# Binding cyclic pyranopterin monophosphate synthase with a minibinder

An aspartate carries a negative charge amid the largely nonpolar helix face of this site on cyclic pyranopterin monophosphate synthase, from Xanthomonadaceae. Beside that helix runs a strand with an exposed backbone edge. Every structure and binding outcome described here is computed rather than measured.

Target sequence: MSEEKAKYAVAASKTLTHLDPQGLPTMVDVSAKAVTARVAVAESRVRFPAAVAAQLRADALRSAKGGIVDTAVIAGTMAVKRTHELIPFCHPLPIDGCRFAIDWASPQVLRIECTVRTVHRTGVEMEALTGASIAALTVYDMCKALSHAMTIGPVRLLGKRGGKRDVGSAA

Starting binder, 81 residues: GRYVFDFPLPHDEEAFQFNLAKFLADRLKKAKDEGMSKEGRSSFFEIALRFLESNADDVKKNHPDLAKDAEELIKIVKELA

Predicted structure:
Amino acid sequence: MSEEKAKYAVAASKTLTHLDPQGLPTMVDVSAKAVTARVAVAESRVRFPAAVAAQLRADALRSAKGGIVDTAVIAGTMAVKRTHELIPFCHPLPIDGCRFAIDWASPQVLRIECTVRTVHRTGVEMEALTGASIAALTVYDMCKALSHAMTIGPVRLLGKRGGKRDVGSAA
Amino acid sequence: GRYVFDFPLPHDEEAFQFNLAKFLADRLKKAKDEGMSKEGRSSFFEIALRFLESNADDVKKNHPDLAKDAEELIKIVKELA
């Protein structure tokens, strides 16, 4: 391994898991990892113009097209199951369940929390992030007749459990 | 309010799609009982029926134990529309 590749591997390795010893992209080898219960929690947010948010709160997140929350949860659930079809380094996983919690974080911000659980050798962080993201996109789609000034974000991992290192609160 | 949904997810695709359609049918019935208009309910009806009908031949072939329940659920969804 050259000194230049070694420098890049050291500088990049703090935050990257898909590199071989030469610093090149590779699939993570999980064959030595234990099969454990694994949980990840992610969130997304949708910010609305004030008048739109007030209307949505008054209507309890129901629209002329139906229940915004129910539709977002269905889309998010399908996205959790399909993550491996969208994210190239994600392997198919036997997902055991997912949970959505949706509430107003502020008068203009709807918060979507997605929790994913499995029993397997690899974590479900990407599945949780994908579920939260697609649920947010579905909220946007259901509400776009009211405004195109909505913003999705941030999308972030809140926590994970059952791997080599737990991150944040995944309870 | 806070809305919470927790789903056990069957690994088998046909069982997953059936359970999701059943959840949607239950939400459709609840919406109808609570007075949501036909227009407001129509997206739930369309989604649930799409899952059931697009999956029906595969359920009949691969899960004969669910085939009768799937046919009955299609009838219920159509009656709720």

The binder's strand and the following loop pair with the target's backbone from D96 to I102. Its first two helices cover the target's D70 (that aspartate), I74, T77 and M78. Each trial modifies the current lead, initially the starting binder, and is compared with it.

## Trial 1

Q: Binder P8, in the strand, grazes target D96, G97 and R117, while loop residue M36 rests on target R62. What does P8N+M36Q do?

A: Predicted binding is essentially unchanged, and the current lead stays. N8 and the backbone of binder F7 gain hydrogen bonds to target R117, but Q36 only brushes target R62 and G66. The gains and the loss may cancel, or all may be minor.

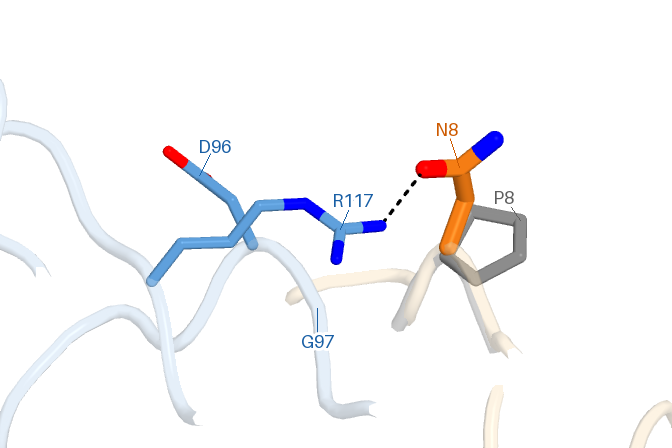
P8N near target D96, G97 and R117, with the old side chain gray, the new one orange and target residues blue. Dashes in these pictures mark polar contacts in a single prediction; a bond that most other predictions lack is treated as absent in the text.

## Trial 2

Q: In the binder's first helix, L20 lies against target I74, and R27 forms a salt bridge with target D70. How does L20F+R27V fare?

A: The pair is computed to be unfavorable. F20 extends to target T77 and M78, but V27 touches D70 without pairing with its charge, and binder G40 loses its backbone bond to target G66. Extra nonpolar contact apparently fails to cover these losses.

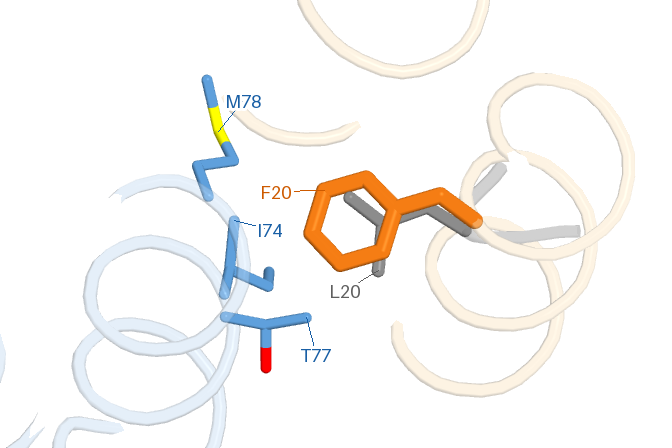
L20F beside target I74, T77 and M78.

## Trial 3

Q: Binder F23, in the first helix, contacts target I74. E39, in the second, skims target A64 and K65. What follows from F23L+E39R?

A: These substitutions are predicted to diminish binding. Neither new residue holds a steady target contact, and the bond from binder G40 to target G66 disappears. Leucine may be too short to reach I74, and arginine may be unwelcome near the positive K65.

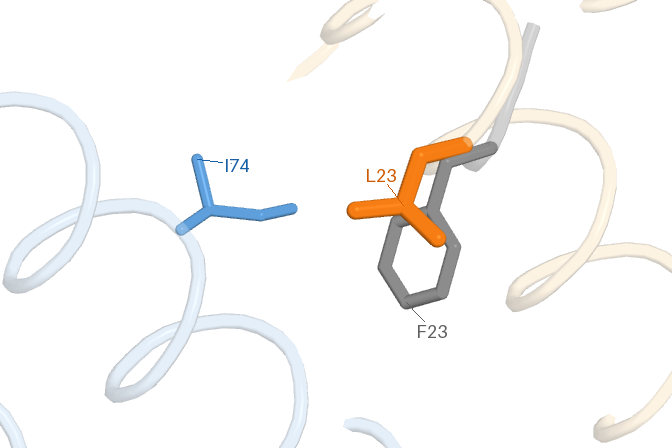
F23L near target I74.

## Trial 4

Q: Binder R27 pairs with target D70, and F51, in the second helix, leans on target M78. What is the effect of R27Y+F51W?

A: The combination is computed to be unfavorable. Y27 lies against target G66, G67 and D70 and hydrogen-bonds to the G67 backbone, but cannot form a salt bridge. W51 has no stable target contact, and binder G40 again loses its bond to G66. Both the missing charge and the bulkier ring could contribute.

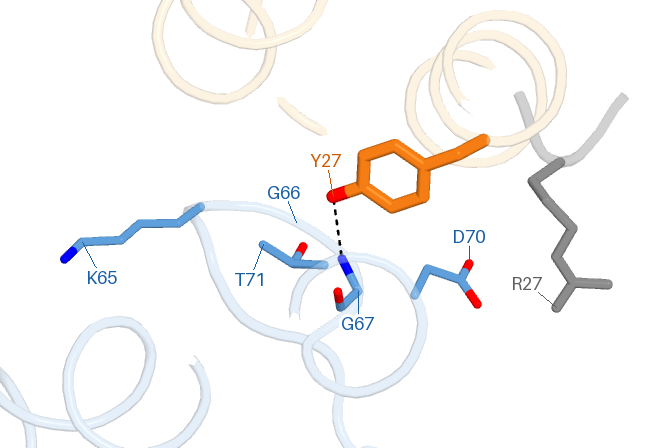
R27Y among target K65, G66, G67, D70 and T71.

## Trial 5

Q: Binder R2, just before the strand, forms a salt bridge with target D103 but sits near the like charges of target R99 and R111. Binder F23 touches target I74. What about R2Y+F23Y?

A: Together they are predicted to diminish binding. Y2 still touches D103, while Y23 keeps I74 and hydrogen-bonds to target D70. The lost salt bridge may outweigh the relief from repulsion, or the hydroxyl of Y23 may be costly to bury.

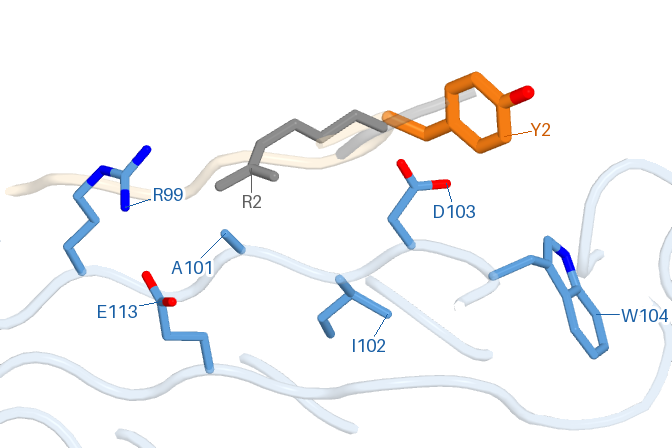
R2Y near target R99, D103 and W104.

## Trial 6

Q: Binder M36 rests on target R62, and G40, in the second helix, makes a backbone bond with target G66. How does M36Y+G40A compare?

A: The result is computed to be neutral, so the current lead remains. Y36 adds a hydrogen bond to R62, and A40 preserves the backbone bond. There seems to be room for a methyl group, and the new bond may be worth little where water can compete.

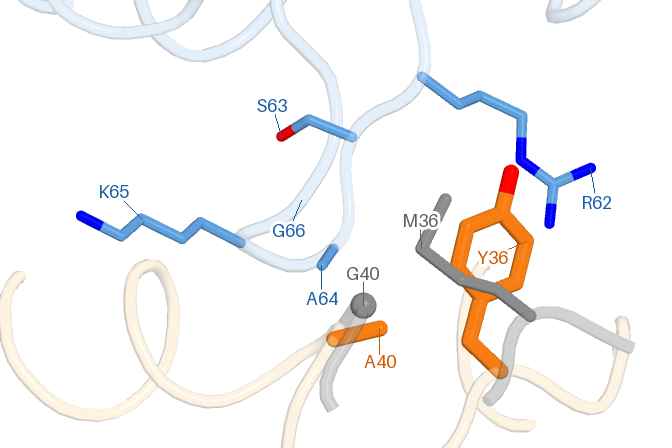
G40A and M36Y along the target loop from R62 to G66.

## Trial 7

Q: Binder strand residue F5 covers target V69 and V73 and pairs its backbone with target F100. Binder R27 bridges to target D70. What happens with F5L+R27E?

A: The pair is predicted to diminish binding sharply. No reliable bound arrangement emerges, so new contacts cannot be read. Glutamate would plausibly repel D70, and leucine would cover the valines less fully.

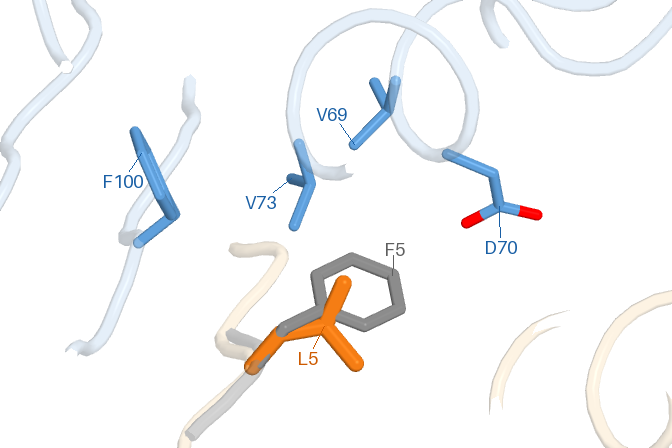
F5L with target V69, D70, V73 and F100.

## Trial 8

Q: Binder V4, in the strand, lies against target R99, and binder E39 grazes target A64 and K65. What does V4Y+E39V bring?

A: It is computed to be unfavorable. Y4 keeps the R99 contact, V39 makes no lasting one, and binder R2 is no longer close to R99. These contacts do not explain the decline well, though the lost negative charge near K65 might matter.

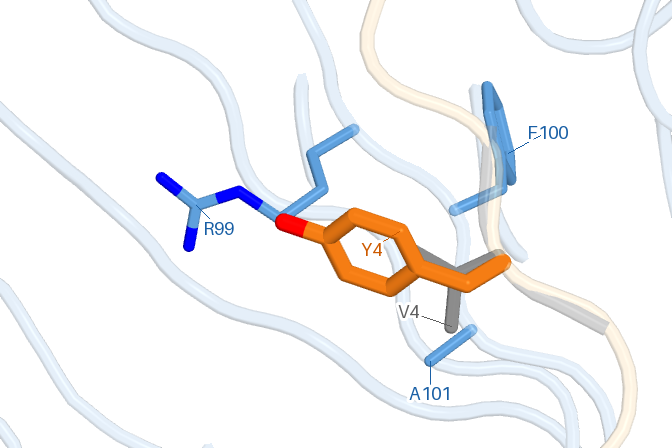
V4Y beside target R99, F100 and A101.

## Trial 9

Q: Binder R27 and F51 meet target D70 and M78, respectively. How does R27M+F51V turn out?

A: The model cannot place this binder with confidence, and the change is computed to be strongly unfavorable. Methionine has length but no charge, and valine has far less reach than phenylalanine, so both helices may lose support at once.

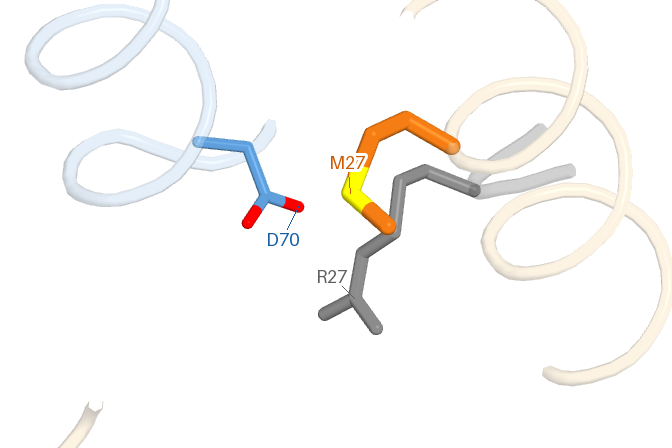
R27M near target D70.

## Trial 10

Q: Binder P8 lightly touches target D96, G97 and R117, and the backbone of loop residue P10 bonds to target K81. What comes of P8G+P10K?

A: A large drop in binding is predicted. Those contacts persist, and binder L9 loses its packing against target C98, which seems too little to explain the drop. Replacing both rigid prolines may loosen the segment. Since P8N was tolerated in trial 1, proline at position 8 does not appear essential in itself.

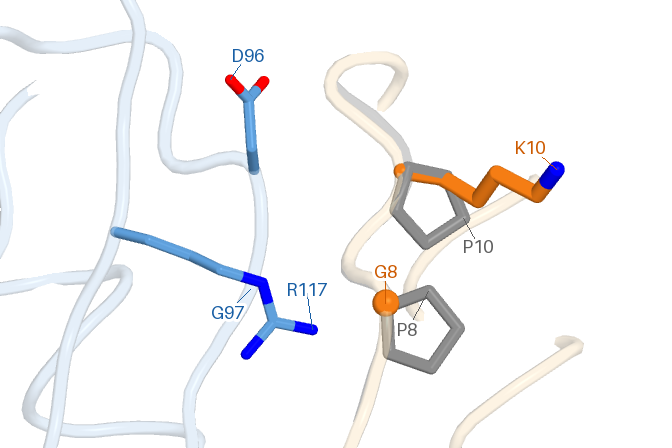
P8G and P10K, with target D96, G97 and R117.

## Trial 11

Q: In the binder's strand, Y3 contacts target L61, V69 and I102 and hydrogen-bonds to the target A60 backbone. F7 lies on target V73 and C98. What does Y3W+F7L do?

A: It is predicted to boost binding and becomes the current lead. W3 trades the A60 hydrogen bond for packing there and keeps its other contacts. L7 loses the ring's packing but retains the backbone bond to C98. The larger indole probably fills its nonpolar niche better, although neither substitution is tested alone.

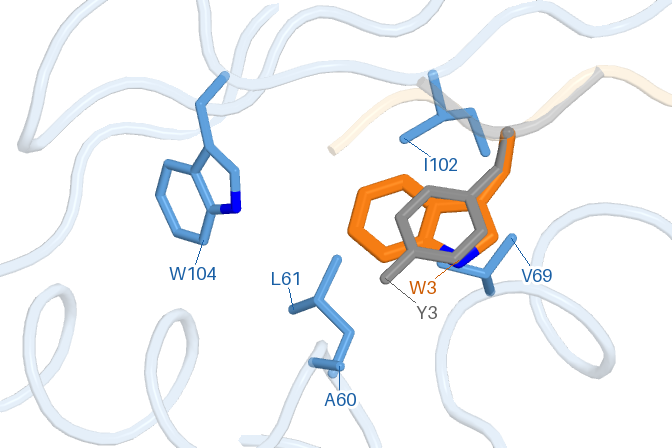
Y3W among target A60, L61, V69, I102 and W104.

## Trial 12

Q: Binder strand residue D6 touches target R99 and forms a salt bridge with target R117. Binder M36 rests on target R62. What is the verdict on D6E+M36Y?

A: This pair is computed to be unfavorable. E6 bridges to both arginines and Y36 spreads onto target G66 and G67, but binder E34 loses a salt bridge it has with R62 in the current lead. That loss, or glutamate's greater flexibility, may offset the gains.

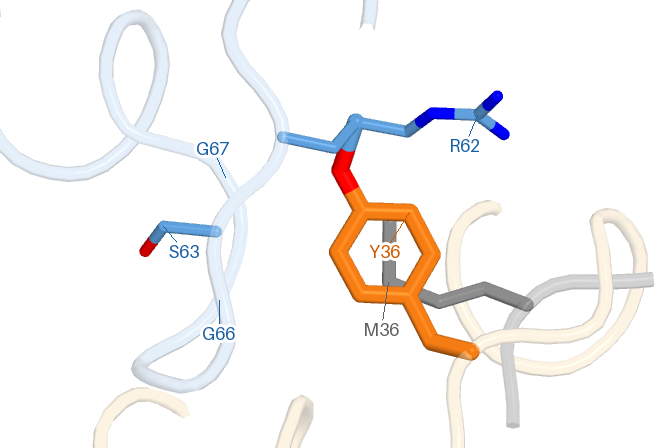
M36Y beside target R62, S63, G66 and G67.

## Trial 13

Q: In the binder's first helix, E13 forms a salt bridge with target R82, and R27 with target D70. How does E13Q+R27Y perform?

A: Predicted binding is greatly diminished. Q13 merely grazes target K81, and Y27 touches D70 without a charge to offer. Losing salt bridges at both ends of the helix is the likely cause.

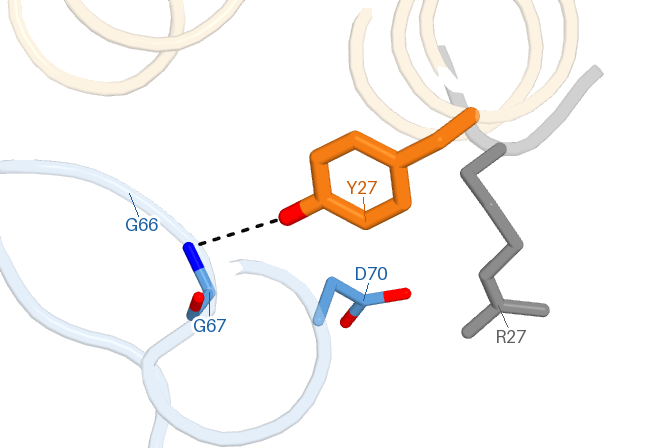
R27Y near target G66, G67 and D70.

## Trial 14

Q: Binder loop residue L9 contacts target T77, I95, G97 and C98. F44, in the second helix, covers target G66, G67 and D70. What results from L9V+F44L?

A: The pair is computed to be favorable and is carried into the current lead. V9 lies against target K81, I95 and G97, keeping the backbone bond to target D96, while binder L7 now reaches T77. L44 retains only D70, and binder H11 lets go of target P94 and D96. Smaller side chains may let the surfaces settle together, but the contacts give no clear explanation.

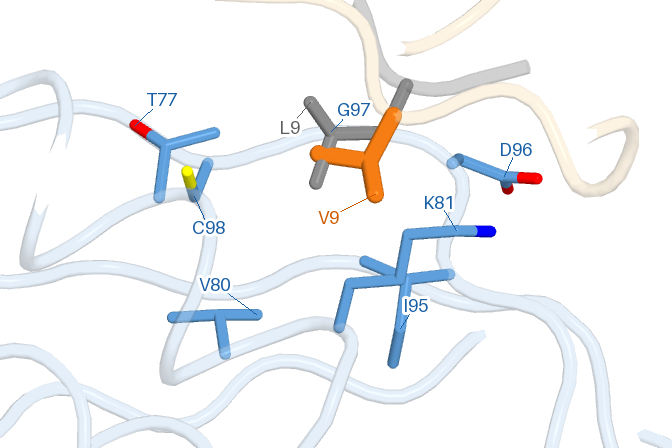
L9V among target T77, K81, I95, G97 and C98.

## Trial 15

Q: Binder M36 rests on target R62, and binder E39 skims target A64 and K65. What does M36Y+E39A yield?

A: It is predicted to diminish binding. Y36 stays on R62, A39 has no persistent contact, and binder R2 loses its salt bridge with target D103. M36Y was tolerated in trial 6, so suspicion falls on replacing E39, though the partner substitution and current lead differ.

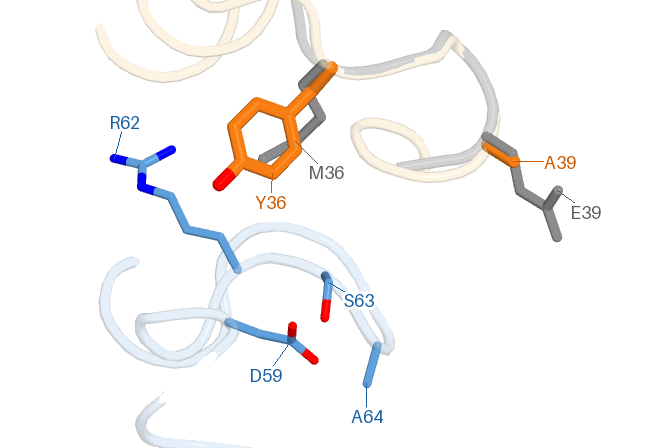
M36Y and E39A near target D59, R62, S63 and A64.

## The final design

The best design carries Y3W+F7L+L9V+F44L. It is predicted to bind far better than the starting binder, with a confidently modelled interface.

Final sequence: GRWVFDLPVPHDEEAFQFNLAKFLADRLKKAKDEGMSKEGRSSLFEIALRFLESNADDVKKNHPDLAKDAEELIKIVKELA

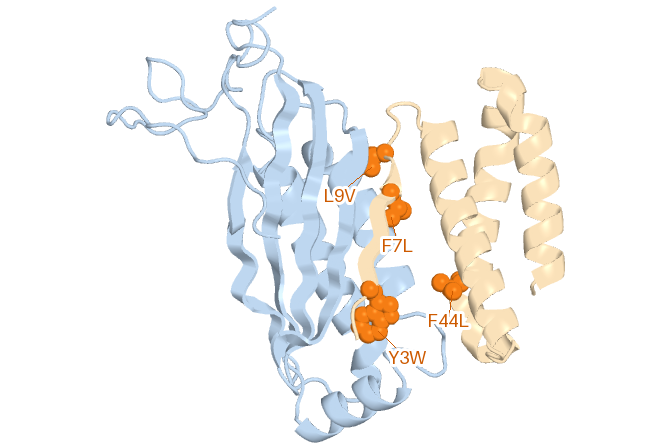
The final complex, with the target pale blue, the binder pale orange and side chains that differ from the start as orange spheres.

## What this target wants

Substitutions come in pairs throughout, so preferences at single positions are inferences. The predictions favor backbone pairing of binder residues 3, 5, 7 and 9 with target I102, F100, C98 and D96. Their side chains are nonpolar and taper in size: tryptophan against target L61 and V69, phenylalanine over target V69 and V73, then leucine and valine. On the binder's helices, F16, L20, F23, L24 and F51 cover the target's nonpolar patch around I74, T77 and M78, and leucine serves at position 44.

The predictions also favor complementary charges, especially binder R27 opposite target D70, since every pair that replaces it fares worse. Binder R2, D6 and E13 likewise match target D103, R117 and R82. They argue against removing these charges or binder E39, replacing F23 or F51, and giving up both binder prolines at positions 8 and 10. Extra hydrogen bonds at the rim bring no evident predicted gain.